Mutating a minibinder against uroporphyrinogen-III synthase

The target is uroporphyrinogen-III synthase from Roseobacteraceae: MSPTILITRPGHGGADFADRLRAELGADLSIVLSPVMRIEQCGALPDLTRYRTLIFTSRHGVEAYVAKRGRCDLPAFGVGGATAAAARAAGIDVTACGGDAPDLIARMLATKVGQPCLHLRGTHAARNISGALSSAGLETDEAVIYRQAPAALTDEALAVLDGNAPVVVPLFSPRSARLFFDQARGDAPLLVAAISDNAAQEVPDCRVAAIEIAHDPCAEAMLEATKRLLDAAKRLEGRNAAK

The starting design is a 69-residue minibinder: MDDEKIEVSAERRNGRIIVRIRYRRKGKPGSYQRIVFRFRNEEEVLSFLDAEKDPEVKEKLQEALERLR

Predicted starting complex, target first:
Amino acid sequence: MSPTILITRPGHGGADFADRLRAELGADLSIVLSPVMRIEQCGALPDLTRYRTLIFTSRHGVEAYVAKRGRCDLPAFGVGGATAAAARAAGIDVTACGGDAPDLIARMLATKVGQPCLHLRGTHAARNISGALSSAGLETDEAVIYRQAPAALTDEALAVLDGNAPVVVPLFSPRSARLFFDQARGDAPLLVAAISDNAAQEVPDCRVAAIEIAHDPCAEAMLEATKRLLDAAKRLEGRNAAK
Amino acid sequence: MDDEKIEVSAERRNGRIIVRIRYRRKGKPGSYQRIVFRFRNEEEVLSFLDAEKDPEVKEKLQEALERLR
Repeated sequence: MSPTILITRPGHGGADFADRLRAELGADLSIVLSPVMRIEQCGALPDLTRYRTLIFTSRHGVEAYVAKRGRCDLPAFGVGGATAAAARAAGIDVTACGGDAPDLIARMLATKVGQPCLHLRGTHAARNISGALSSAGLETDEAVIYRQAPAALTDEALAVLDGNAPVVVPLFSPRSARLFFDQARGDAPLLVAAISDNAAQEVPDCRVAAIEIAHDPCAEAMLEATKRLLDAAKRLEGRNAAK
Repeated sequence: MDDEKIEVSAERRNGRIIVRIRYRRKGKPGSYQRIVFRFRNEEEVLSFLDAEKDPEVKEKLQEALERLR
């Protein structure tokens, strides 16, 4: 019986990861998509006439800003290429930064940035960007305009977990790991690819047959870890079926 | 640092056999990755060992199992 890859990453990221796996390993690959979170817009934009510069740390922030009819004539800084691309597609003049918050902060402090700045963020942020910039003299406010709400595993995902075949579960955040294991049931052997040590800390040792922590917290490293665990899953079934 | 070396360790813990494998990532000097397995019993480890195709991993896993006995 072929192992299943159960992808819990929300939005386009989950589908993109599935497409990449199929491109590399074949169209017959058993993949189940069951996001454990969904992106919901929340809150309201503040009075934008006060601000000179926008900050986006996720394409979800850009999408929420556009959905709330945010003006497009303010310059912006974006963490990473995907965020910057989303902002450009919306007509916003955006500077792409090096893919993490420290790089964005360093770039903004090295640039003559119009202030006050506004960070358009979700309810959960890894870094206090507005605090860091303000402490360094670049006045920065924040607005929470989207959230990552929990989502239930689908009936298909629950059926796979209740079966006997191994399930490879790539987990892209500590919160995704927690939300998955809060719901996961059944006796299927679980092989986890964790994007980081912090994500791995949310994985109950007794619930998994294997865990690999990706060396880099990026999609390419997760793809490699997932491929290795898929091979390991086949080996845990003991043989290439003399059946 | 010996980042080219495959390292395999095995220990018994809470009625399970924990096997840790660390090896060099292809094309990324100085980089390594690790996988941790929680086998239910020695039969699972031996089945996994028999299916292993990398002779260095196979040898080091055999050595790690001998240290458990």

The site combines a target strand, Ala210 to Ile213, with a helical surface bearing Arg228, Ala232, Arg235 and Leu236. The binder's third strand pairs with the target through backbone hydrogen bonds, while its helix lies against target Arg235. Below, residues numbered up to 69 are the binder's, and higher numbers are the target's. All structures and outcomes here are computed rather than measured, so real binding may differ. Each mutant is compared with the current lead, initially the starting design.

The mutant p.Val36Leu is predicted to bind worse. Binder Val36, in the third strand, rests against target Ile211 and shares a backbone hydrogen bond with it. The leucine mutant cannot be placed reliably, so its contacts offer no explanation.

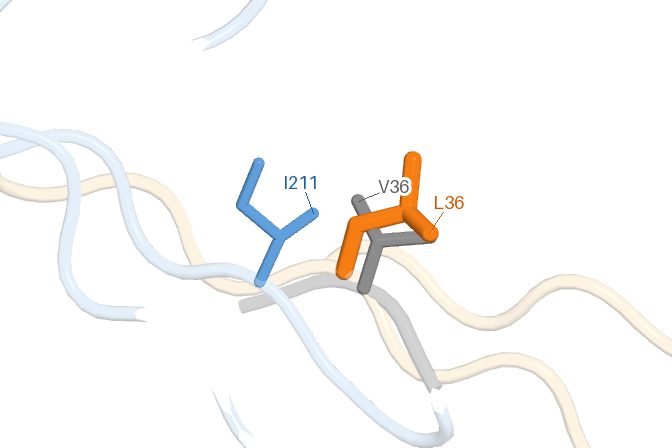
The p.Val36Leu mutation beside target Ile211, with the old side chain gray, the new one orange and the target blue. Here and below, any dashes link polar atoms that lie close in one sampled model; the text counts only contacts that most of the models share.

With p.Ile35Glu + p.Val36Trp, predicted binding is far worse. Binder Ile35 lies against target Glu212, so a glutamate here might be repelled. The mutant's pose is uncertain, however, and either mutation could be responsible.

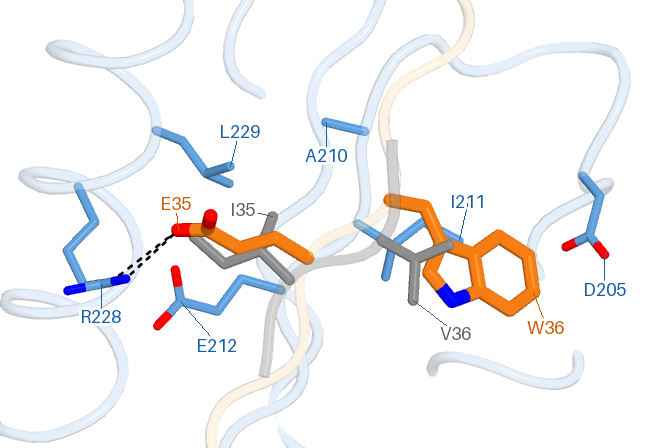
The p.Ile35Glu + p.Val36Trp pair near target Ile211, Glu212 and Arg228.

The pair p.Ile35Lys + p.Arg38Thr is expected to hurt greatly. Binder Arg38 leans on target Asp205 and hydrogen-bonds to its backbone, a reach threonine probably lacks. Lysine might seem a natural partner for target Glu212, but no dependable pose emerges to support that idea.

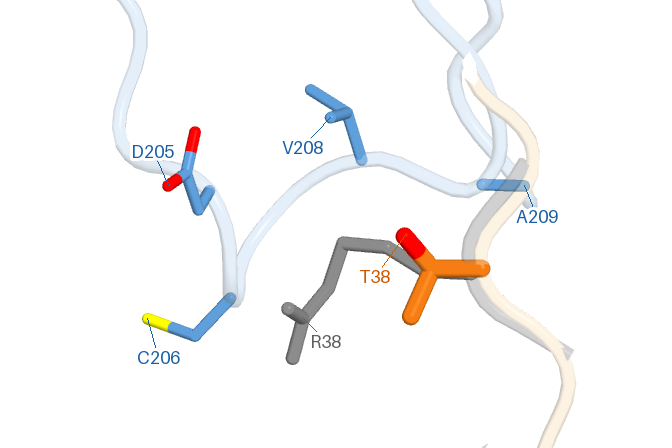
The p.Arg38Thr mutation overlaid on the earlier pose, near target Asp205, Val208 and Ala209.

In the binder's helix, p.Phe48Met is predicted to bind worse. Phe48 sits against target Arg235, and a flat ring may support that arginine better than a flexible methionine does. The mutant's placement is too uncertain to confirm this.

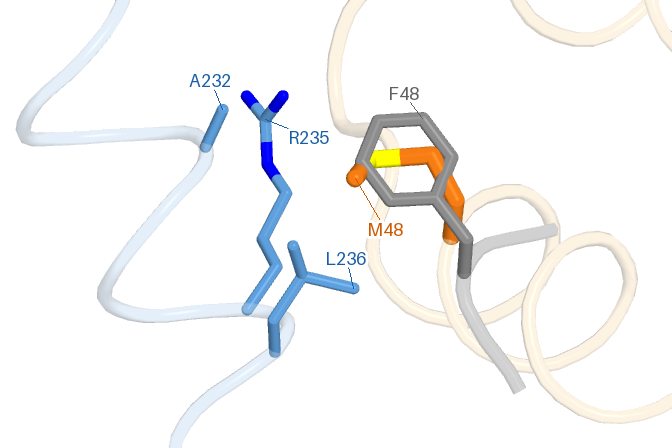
The p.Phe48Met mutation with target Ala232, Arg235 and Leu236.

The mutation p.Phe37Leu is expected to hurt severely. Binder Phe37 touches target Ala210 and Ala232, spanning strand and helix. Leucine may fill the space over these small residues less well, though the mutant has no reliable pose to inspect.

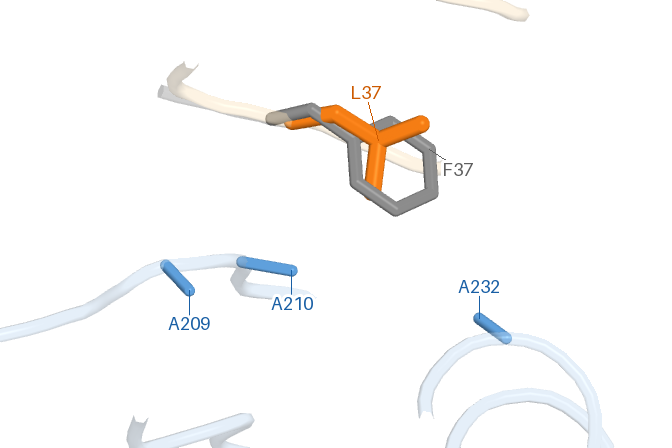
The p.Phe37Leu mutation overlaid on the earlier pose, by target Ala209, Ala210 and Ala232.

For p.Arg38Leu, the prediction is much worse binding. Leucine's side chain cannot replace the arginine's hydrogen bond to target Asp205, and the modelled complex is uncertain. Hydrophobicity alone apparently does not suffice here.

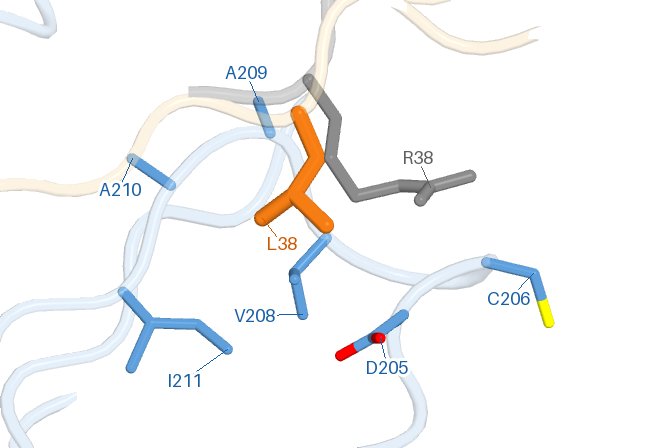
The p.Arg38Leu mutation among target Asp205, Val208 and Ile211.

The mutant p.Arg38Phe + p.Ala51Gln is predicted to bind better and becomes the current lead. Binder Phe38 keeps the backbone bond to target Ala209 and spreads across Asp205, Val208 and Ile211, perhaps covering this partly hydrophobic patch as leucine and threonine cannot. Gln51 retains alanine's contact with target Arg235 and adds a hydrogen bond to its backbone. Binder Arg16 takes over bonding to the Asp205 backbone, while Arg25 and Lys28 lose their salt bridges to target Asp216. Neither mutation can be credited alone.

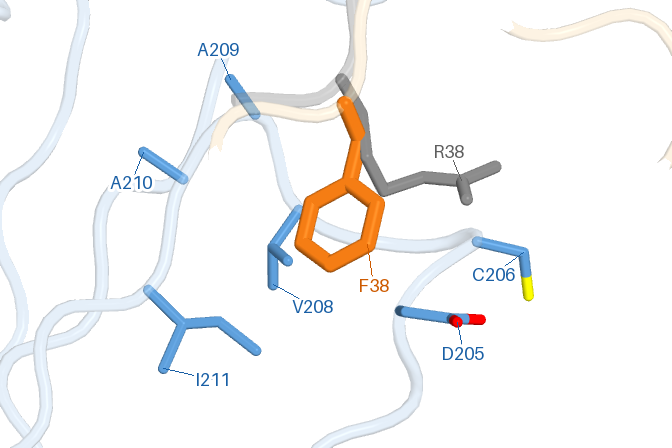
The p.Arg38Phe mutation among target Asp205, Val208, Ala209 and Ile211.

Adding p.Gln33Tyr + p.Val36Ile is expected to help greatly, and both mutations are carried forward. Binder Gln33 touches target His215 and hydrogen-bonds to Glu224 and Arg228; tyrosine instead lies against Glu212 and Arg228. Its ring may offer those long side chains a broader surface. Ile36 keeps valine's backbone bond to target Ile211. These contacts do not fully explain so large a gain, especially as binder Arg25 now approaches the like-charged target Arg228.

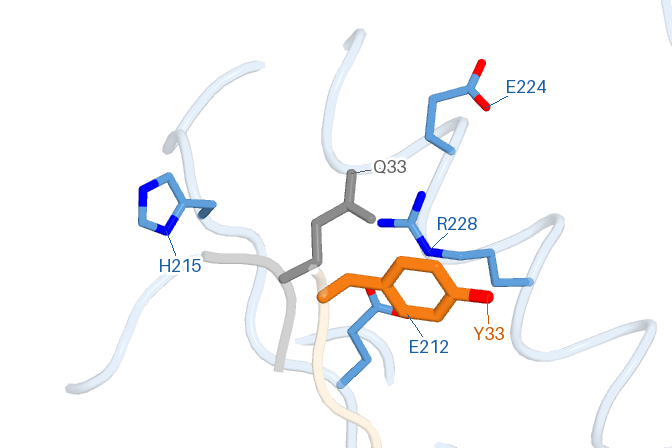
The p.Gln33Tyr mutation with target Glu212, His215, Glu224 and Arg228.

The single mutant p.Ile35Thr is predicted to bind better, making it the current lead. Isoleucine touches target Glu212 and Leu229, whereas threonine stays against Glu212 and hydrogen-bonds to both it and Arg228. A neutral hydroxyl can donate and accept, which plausibly suits a spot between opposite charges better than glutamate or lysine would. Binder Arg25 also trades its proximity to Arg228 for a hydrogen bond to target His215 and a salt bridge with Glu224, while Phe37 loses contact with Ala232.

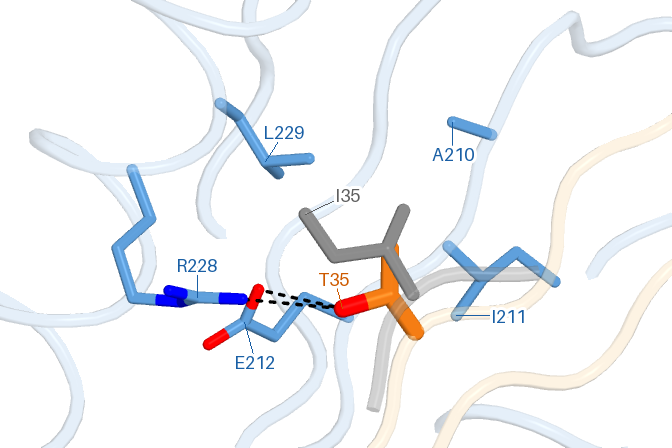
The p.Ile35Thr mutation with target Glu212, Arg228 and Leu229.

The combination p.Tyr33Arg + p.Arg40Lys is expected to hurt. In the current lead, Tyr33 contacts target Glu212, His215 and Arg228 and hydrogen-bonds to Glu224. Arginine gains a salt bridge with Glu212 but loses Glu224 and brings positive charge near Arg228, probably a poor exchange. Binder Arg25 also lets go of His215, and Arg13 of Asp205. Loop position 40 makes no lasting target contact with either side chain.

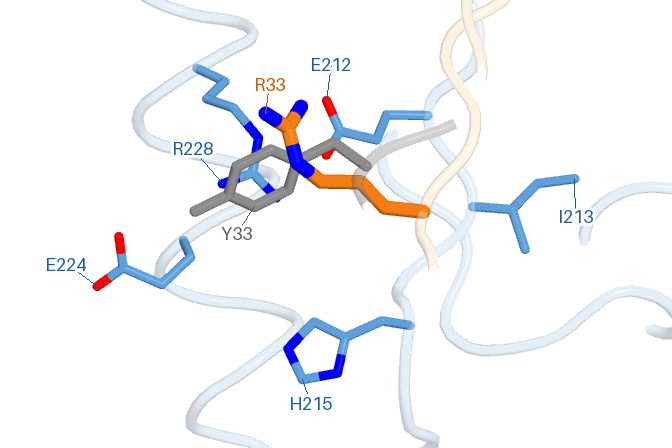
The p.Tyr33Arg mutation with target Glu212, His215, Glu224 and Arg228.

Predicted binding is about the same with p.Glu44Arg + p.Gln51Arg, so the current lead stays. In the binder's helix, Glu44 forms a salt bridge with target Arg239; Arg44 instead bonds to that residue's backbone and touches Lys243. Arg51 reproduces glutamine's contacts with target Arg235, suggesting that either long hydrogen-bond donor serves.

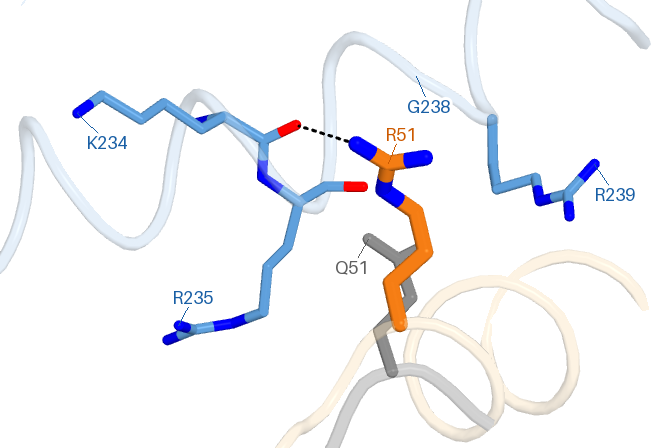
The p.Gln51Arg mutation near target Arg235, Gly238 and Arg239.

The pair p.Glu44Asp + p.Phe48Tyr is expected to make little difference and is not kept. The shorter Asp44 loses hold of target Arg239. Tyr48 preserves the ring's contacts with target Arg235 and Leu236 and adds a hydrogen bond to Arg235. The two effects may cancel, or both may be small.

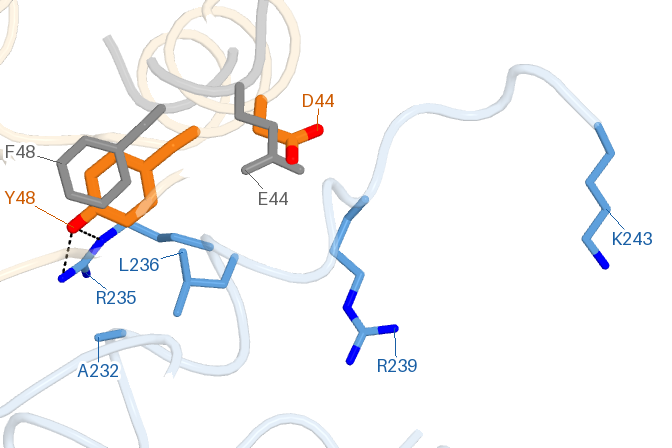
The p.Glu44Asp + p.Phe48Tyr pair near target Arg235, Leu236 and Arg239.

The mutant p.Arg25Lys + p.Glu44Gln is predicted to bind worse. Lys25, in a binder loop, keeps the charge but loses arginine's interactions with target His215 and Glu224. Gln44 only grazes target Leu236 and Arg239. Since other mutants give up the Glu44 salt bridge with little net effect, position 25 is the likelier cause.

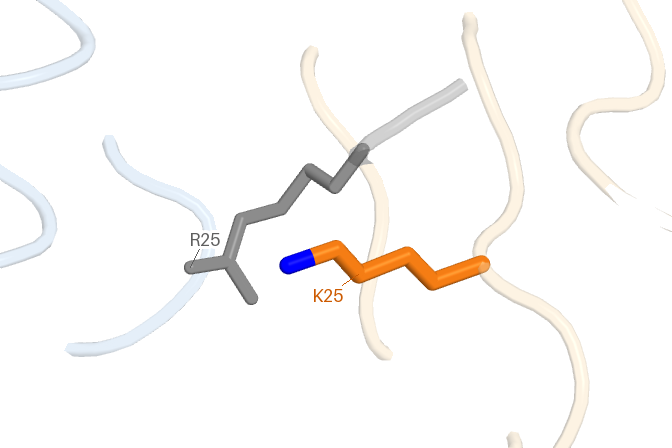
The p.Arg25Lys mutation with the old binder overlaid on the new pose and no target residue near enough to draw.

With p.Arg13His + p.Ile36Trp, expected binding is essentially unchanged, and the current lead stands. His13, in the binder's first strand, gives up a salt bridge with target Asp205. Trp36 keeps the backbone bond and adds contact with target Ile211 and Ile213. A large residue can apparently fit here, so bulk alone is unlikely to explain the earlier losses involving position 36.

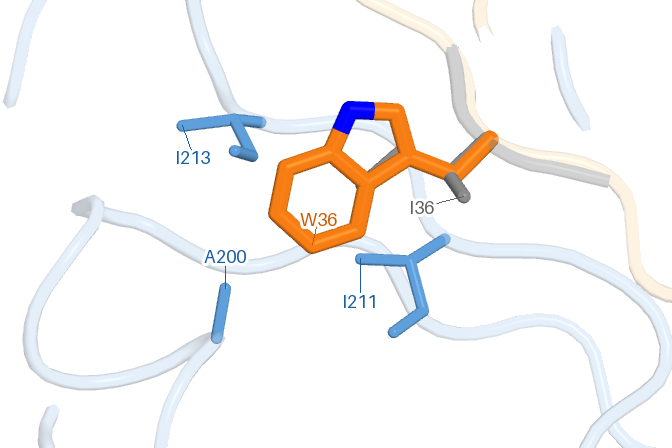
The p.Ile36Trp mutation with target Ala200, Ile211 and Ile213.

Introducing p.Arg25Thr + p.Arg34Gln is expected to hurt badly. Thr25 loses the links to target His215 and Glu224. Binder Arg34 makes a salt bridge with target Asp197 and both rests on Ile213 and pairs with its backbone, whereas Gln34 merely brushes the target strand. Binder Thr35 also loses its bond to Arg228. This end of the interface seems to loosen, though each mutation's share is unknown.

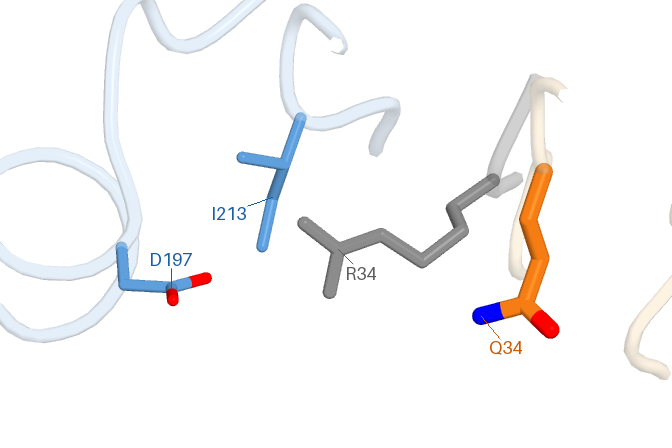
The p.Arg34Gln mutation with target Asp197 and Ile213.

The mutant p.Arg13Met + p.Tyr23Thr is predicted to bind about as well as the current lead and is not adopted. It loses the Arg13 salt bridge with target Asp205 and the contact between second-strand Tyr23 and target Arg228. Neither replacement engages the target consistently, which suggests that both interactions are peripheral.

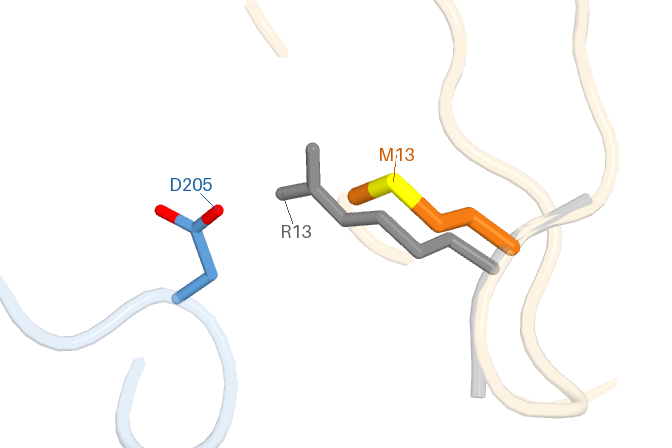
The p.Arg13Met mutation beside target Asp205.

The best design overall carries p.Gln33Tyr + p.Ile35Thr + p.Val36Ile + p.Arg38Phe + p.Ala51Gln. It is predicted to bind far better than the starting design, with a confidently modelled interface.

Its sequence is: MDDEKIEVSAERRNGRIIVRIRYRRKGKPGSYYRTIFFFRNEEEVLSFLDQEKDPEVKEKLQEALERLR

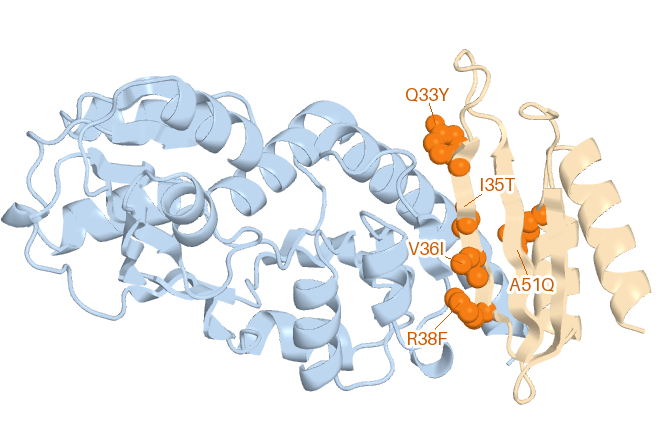
The whole final complex, with the target pale blue, the binder pale orange and the side chains that differ from the start as orange spheres.

For this target, the predictions favor a binder strand whose positions 34, 36 and 38 pair with the backbone of target Ile213, Ile211 and Ala209. Along it, they favor tyrosine at 33 against the charged patch, arginine at 34 toward target Asp197, a small neutral hydroxyl at 35, a hydrophobic residue such as isoleucine at 36, and phenylalanines at 37 and 38. Around it, they favor arginine at 25 for target His215 and Glu224, with an aromatic ring at 48 and a long hydrogen-bond donor at 51 for target Arg235. Single mutations support the choices at 35, 37 and 48; the rest depend mainly on pairs. Binder positions 13, 23 and 44 appear more tolerant. The predictions argue against charge at 33 or 35, leucine at 36, 37 or 38, methionine at 48, and giving up the arginines at 25 and 34.